# A nanobody against a TOBE domain-containing protein

The target was a TOBE domain-containing protein from a Kiritimatiellia bacterium.

Target sequence: MNFFTGTIEPAEGGLWFNEGGFRVRLSDELAARADAWSGKEVVFGIRPEDIADTLYVGNPAPDHCLKARVDVIEPMGAEVFIYFTTGRHSFVARMNTTEQAEVNQELSLIFSMKKAHLFHPETGARLA

Starting nanobody, numbered sequentially along the chain: EVQLQASGGGLVQAGGSLRLSCAASRSLSELIFMGWYRQAPGKQRELVASIFGPTIIYYPDSVKGRFAISRDNAENTVYLQMNSLKPEDTAVYYCNTMDEDLEEFWGQGTQVTVSS

The predicted pose of the binder on its target:
Amino acid sequence: MNFFTGTIEPAEGGLWFNEGGFRVRLSDELAARADAWSGKEVVFGIRPEDIADTLYVGNPAPDHCLKARVDVIEPMGAEVFIYFTTGRHSFVARMNTTEQAEVNQELSLIFSMKKAHLFHPETGARLA
Amino acid sequence: EVQLQASGGGLVQAGGSLRLSCAASRSLSELIFMGWYRQAPGKQRELVASIFGPTIIYYPDSVKGRFAISRDNAENTVYLQMNSLKPEDTAVYYCNTMDEDLEEFWGQGTQVTVSS
Repeated sequence: MNFFTGTIEPAEGGLWFNEGGFRVRLSDELAARADAWSGKEVVFGIRPEDIADTLYVGNPAPDHCLKARVDVIEPMGAEVFIYFTTGRHSFVARMNTTEQAEVNQELSLIFSMKKAHLFHPETGARLA
Repeated sequence: EVQLQASGGGLVQAGGSLRLSCAASRSLSELIFMGWYRQAPGKQRELVASIFGPTIIYYPDSVKGRFAISRDNAENTVYLQMNSLKPEDTAVYYCNTMDEDLEEFWGQGTQVTVSS
């Protein structure tokens, strides 16, 4: 699982996780659980398989997208593990074979926000 | 189930150092969180260091700059390096973890006593 430190902030009629280099809108379920954390620091978690390249997604939701730089590409047969940096965090995505990704390239990525998690930054407890 | 074994406690003079170890029964790559807590007699248990994944580290102000958490994936062990120890650091120290299924596990404590 990938982890990001950031803050919960209200915007555009919803709650967002702001990493500092990107922000993503929480699902309604997560937003209900995070309401008491507005303005506070949290840990955001997402699994490598829940991250995709927007190039291969029909009509990607802009509120779930971020830009990140390719650091390492690790082919694993039918799958590719791509390591990224946002400048603030490093993370990994498990993708199907992509023929266009290159080291140091900036990609537009989308998170499956229905599969995201929020954690208490001090205790590691899952936010409700 | 994850088994945690905490060790490395003992008696030390103020200004001294100790390194605590928390050995896990599973690979640290299967664990998403590791924390060190302490509890002095008559006080609530408090966090003194934590690590999420490989890089997200937290310290409370009471120990920041004196304590350092680190991982050794080859040994399945998390360390707490404690420097510049004070009598106020006297407590039982506990480690805990969380697996990828979000289940929490605790080790037994190790006593740290800092003499003046």

All structures and binding effects here were predicted from computer-generated models, not measured.

## 1. F33P

The binder's F33, in CDR1, lay against target T123 and G124. Proline here was predicted to weaken binding, and no reliable pose emerged. Losing the aromatic ring or constraining the backbone could explain this.

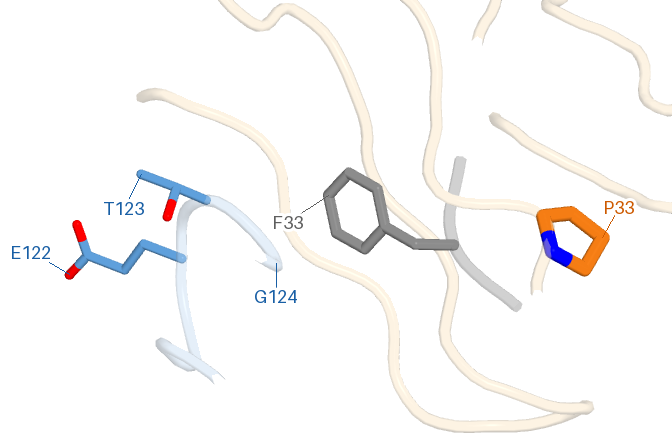
F33P near target E122, T123 and G124, with the old side chain gray, the new one orange and target residues blue. Here and below, any dashes link polar atoms that lie close in one sampled model; the description keeps to bonds found in a majority of the models.

## 2. F33A+F52Y

This mutant changed F33 together with CDR2's F52, which contacted target F3, V43, F119 and G124. It was expected to be a much weaker binder, and its placement was uncertain. Removing the ring at 33 again was a plausible cause, though the mutations were not separated.

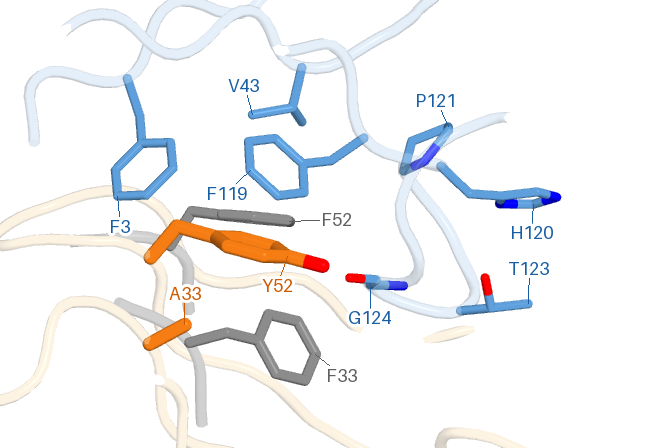
F33A+F52Y with target F3, V43, F119, T123 and G124.

## 3. I32F+S50D

In CDR1, I32 rested on target F3 and F119, while CDR2's S50 grazed P121 and E122. The pair was predicted to impair binding severely, leaving no dependable pose. Phenylalanine may have crowded the target's rings, or aspartate may have repelled E122.

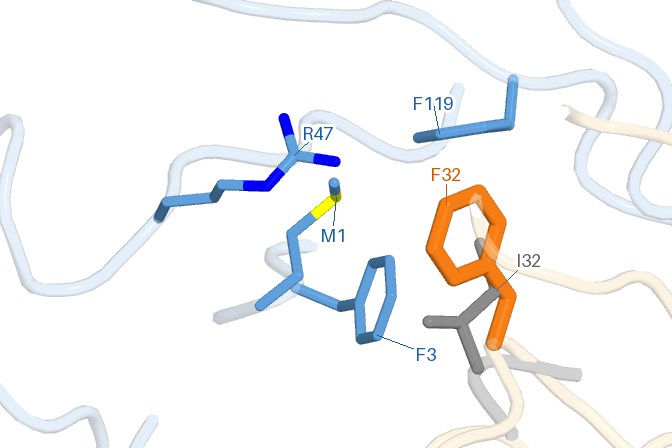
I32F, overlaid on the earlier pose, near target F3 and F119.

## 4. G53R+E100R

CDR2's G53 brushed target F3, and CDR3's E100 made a backbone hydrogen bond to target R47. The double arginine mutant badly underperformed in silico and could not be placed confidently. Positive charge near R47 was one possible liability.

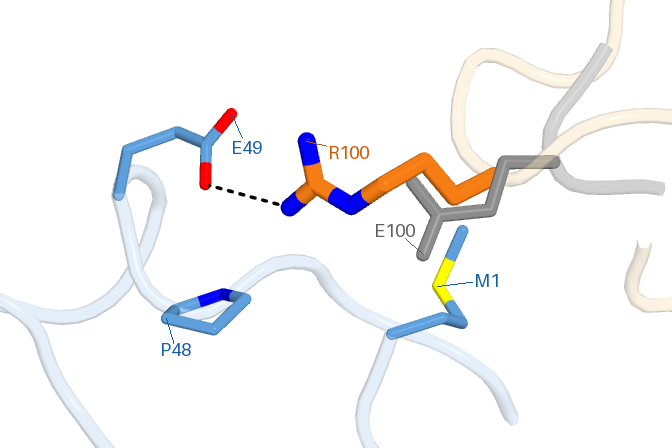
E100R with target M1, P48 and E49.

## 5. I32F+E100R

These mutations recombined changes at I32, beside target F3 and F119, and E100, beside target R47. They were predicted to destabilize the complex greatly. No trustworthy pose resulted, and although crowding and charge repulsion remained plausible, neither was isolated.

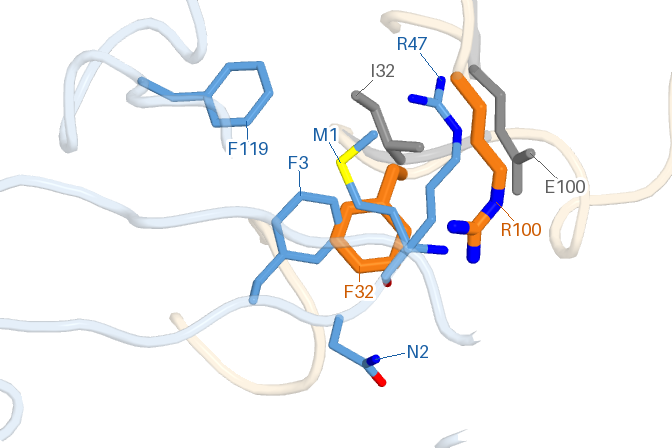
I32F+E100R, overlaid on the earlier pose, near target F3, R47 and F119.

## 6. I56L+Y58I

In CDR2, I56 touched target F3 and F4, while Y58 lay against E122 and hydrogen-bonded to it. This mutant outperformed the start in silico and became the running best. L56 contacted F3 and T5, and I58 settled on P121. Better nonpolar fit may have outweighed the lost hydrogen bond, but neither mutation could take sole credit.

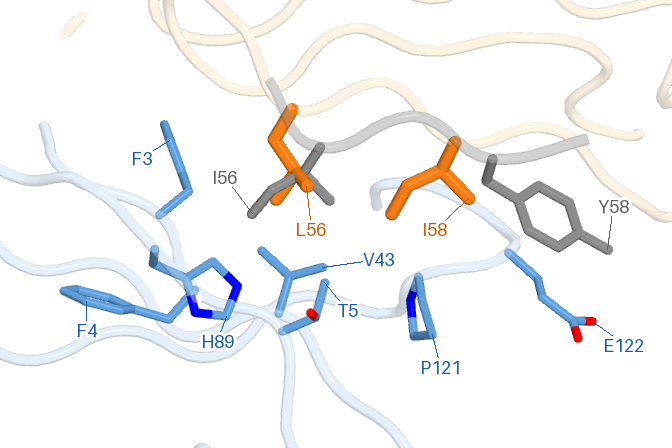
I56L+Y58I with target F3, F4, T5, P121 and E122.

## 7. G53Y+I58T

Binder G53 sat at the edge of target F3, and I58 covered P121. A far weaker binder than the running best was expected from this pair, and its pose was unresolved. Polar threonine may have suited the proline surface poorly, although the change at 53 could also have been responsible.

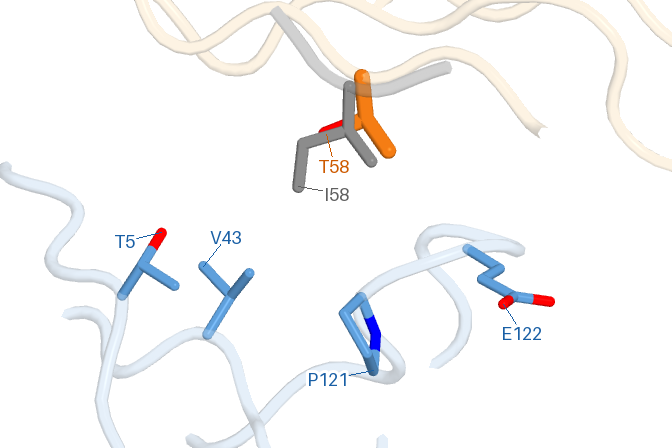
I58T near target P121 and E122.

## 8. L102F

CDR3's L102 contacted target H117, F119 and R126. Phenylalanine was predicted to strengthen binding and was carried forward. It kept those partners and reached M1, probably because a broad ring covered this aromatic and arginine-lined patch more fully. Elsewhere, binder I32 exchanged M1 for F119, framework L47 lost target T123, and binder M98 lost its packing on F119.

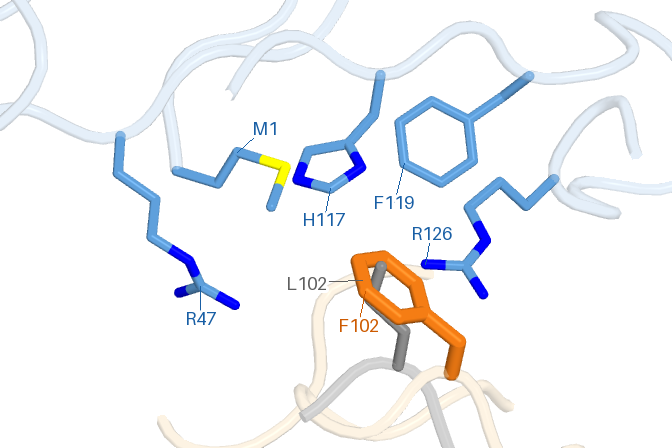
L102F with target M1, H117, F119 and R126.

## 9. G53S

This mutation added a small polar side chain where binder G53 skimmed target F3. The predicted weakening of binding was large, with no credible pose. Such a marginal contact did not explain the loss, though the loop's shape may have been sensitive here.

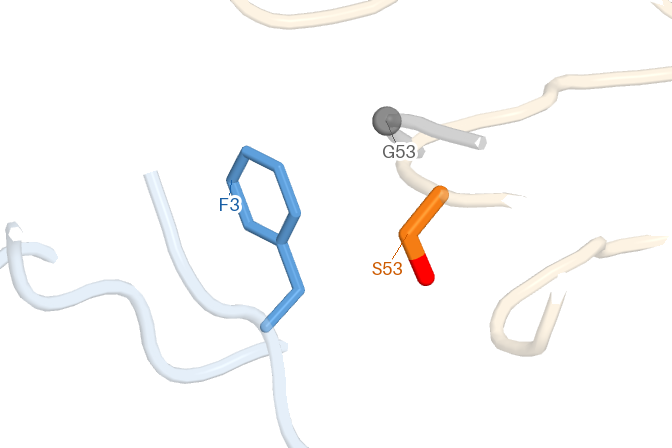
G53S beside target F3.

## 10. F52S+I58H

Binder F52 lay against target F3, V43, F119 and G124, and I58 against P121. The mutant underperformed the running best by a wide margin in silico and lacked a convincing pose. Making both side chains polar probably sacrificed much of CDR2's hydrophobic packing.

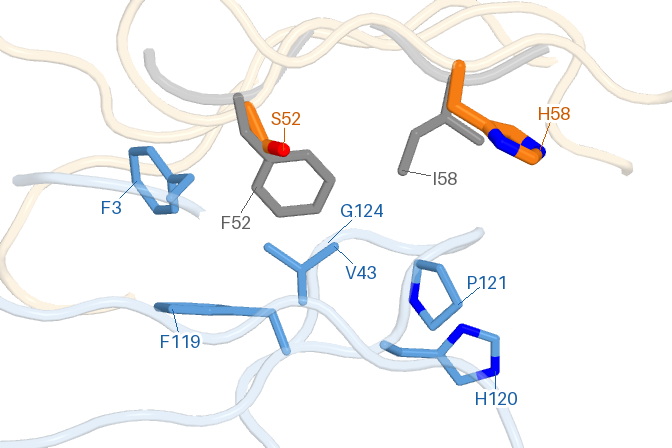
F52S+I58H, overlaid on the earlier pose, near target F3, V43, F119 and P121.

## 11. F102E

The binder's F102 spanned target M1, H117, F119 and R126. Glutamate was predicted to destabilize the complex. E102 retained only R126, touching it and hydrogen-bonding to its backbone. Binder E100's backbone hydrogen bond moved from R47 to R126, framework Y37 lost its bond to the T123 backbone, and F52 gained P121. These new contacts apparently could not replace the ring's coverage.

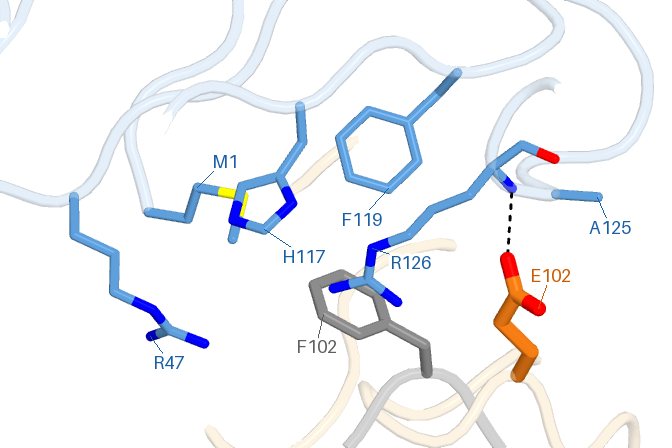
F102E with target M1, H117, F119 and R126.

## 12. G53F+M98Q

Binder G53 only grazed target F3, as did CDR3's M98 with F119, G124, A125 and R126. Predicted binding was essentially unchanged, so the running best stayed. F53 brushed M1 and F3, Q98 hydrogen-bonded to the G124 backbone, and F52 gained P121. Losing Y37's bond to T123 and E100's to R47 may have offset these gains. Position 53 could evidently accept bulk in this combination, which left serine's result unexplained.

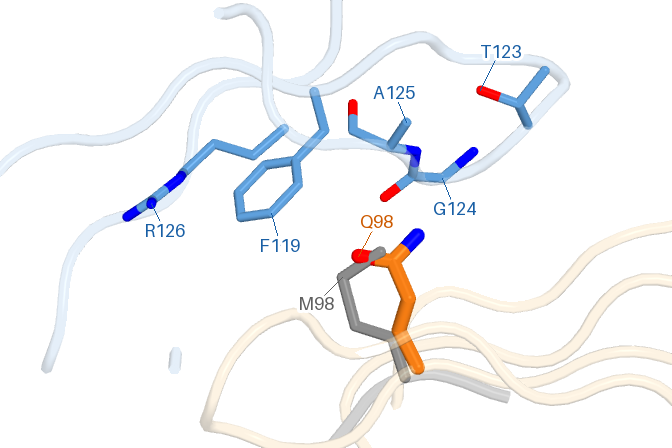
M98Q with target F119, G124, A125 and R126.

## 13. L31F+F52Y

CDR1's L31 had no persistent target contact, whereas F52 touched F3, V43, F119 and G124. The pair was predicted to improve binding and became the running best. F31 also lacked a steady partner, and Y52 kept all but G124. Binder I32 switched from F119 to M1, L47 regained T123, and L56 lost a contact with V43. These shifts did not clearly explain the gain, but tyrosine's tolerance here pointed toward F33A as the problem in mutant 2.

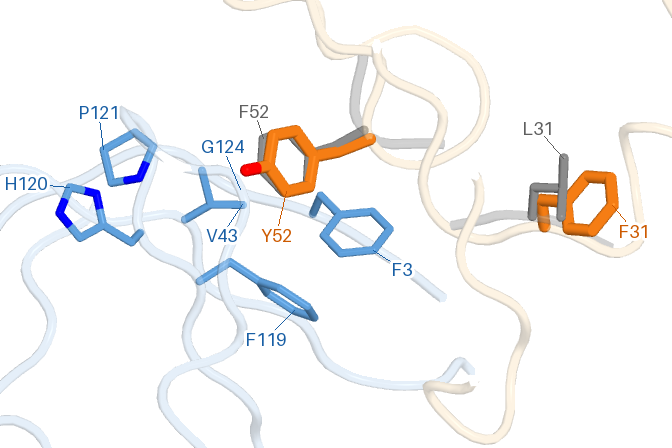
L31F+F52Y, with target F3, V43, F119 and G124.

## 14. Y52A+G53S

Binder Y52 occupied the patch formed by target F3, V43 and F119, with G53 at its margin. This mutant was expected to bind far more weakly and yielded no reliable pose. Losing the ring probably hurt, but G53S alone had already caused a large predicted loss.

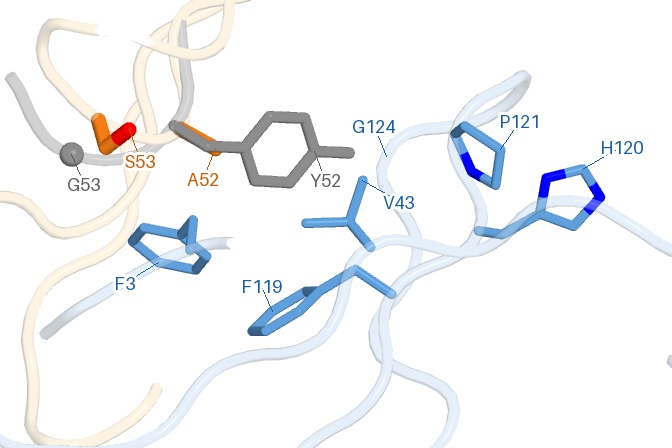
Y52A+G53S, overlaid on the earlier pose, near target F3, V43 and F119.

## 15. L56V

The binder's L56 rested on target F3 and T5. Valine made little difference in silico and was not adopted. It kept F3 but lost T5, suggesting that the T5 contact contributed little.

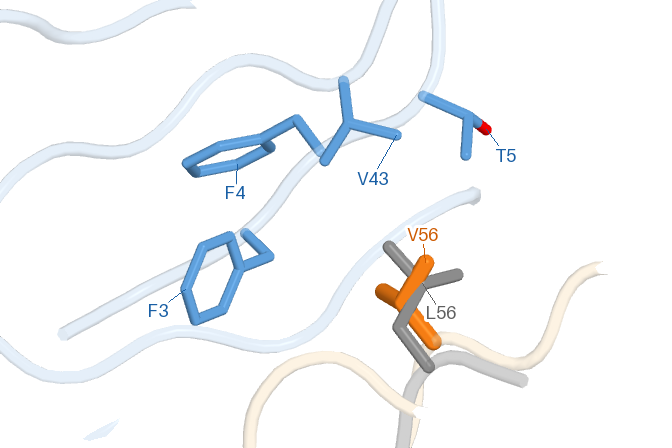
L56V with target F3, F4, T5 and V43.

## 16. Y52F+L56V

This mutant removed the hydroxyl from Y52, which faced target F3, V43 and F119, and shortened L56 beside F3 and T5. Its predicted binding roughly matched the running best, which was retained. F52 kept the same partners, and V56 touched only F3. Since L56V alone was neutral, the hydroxyl seemed dispensable, hinting that L31F had helped indirectly in mutant 13.

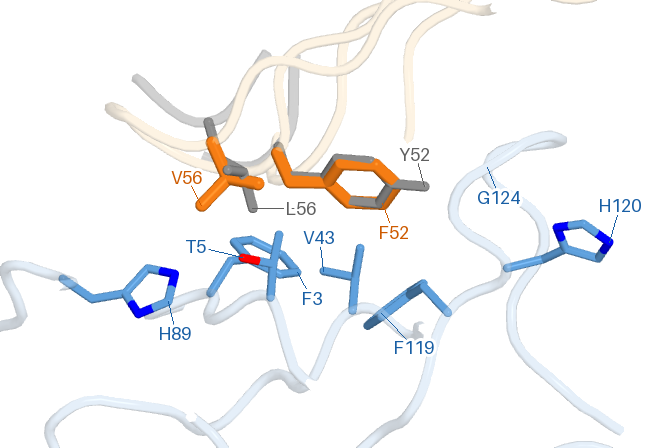
Y52F+L56V with target F3, T5, V43 and F119.

## The final design

The overall best was mutant 13, carrying L31F+F52Y+I56L+Y58I+L102F. It was expected to be a much stronger binder than the start, with moderate confidence in its modelled interface.

Final sequence: EVQLQASGGGLVQAGGSLRLSCAASRSLSEFIFMGWYRQAPGKQRELVASIYGPTLIIYPDSVKGRFAISRDNAENTVYLQMNSLKPEDTAVYYCNTMDEDFEEFWGQGTQVTVSS

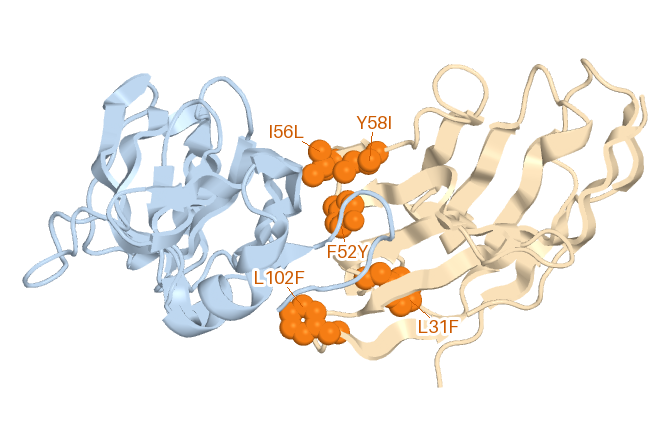
The final complex, with the target pale blue, the binder pale orange and side chains differing from the start as orange spheres.

## What the target wants

The predictions favored covering the target's strand residues F3, V43, H117 and F119 with aromatic rings: phenylalanine or tyrosine at binder position 52, and phenylalanine at 102, the only gain traced to a single mutation. Aliphatic residues suited the surroundings, with I32 against M1 and F3, leucine or valine at 56 against F3, and M98 against F119. Isoleucine at 58 and phenylalanine at 31 each arrived in a favorable pair.

Along the target's E122–G124 loop, the best model used binder F33 and L47 for packing and Y37 for a hydrogen bond to the T123 backbone. Binder E100 formed a backbone hydrogen bond and a salt bridge with target R47, making an acidic residue the natural choice there.

The predictions disfavored F33P, G53S and F102E individually. Alanine at 33, small residues at 52, polar residues at 58, I32F, S50D, E100R, and arginine or tyrosine at 53 appeared only in unfavorable pairs, so the case against each was less certain.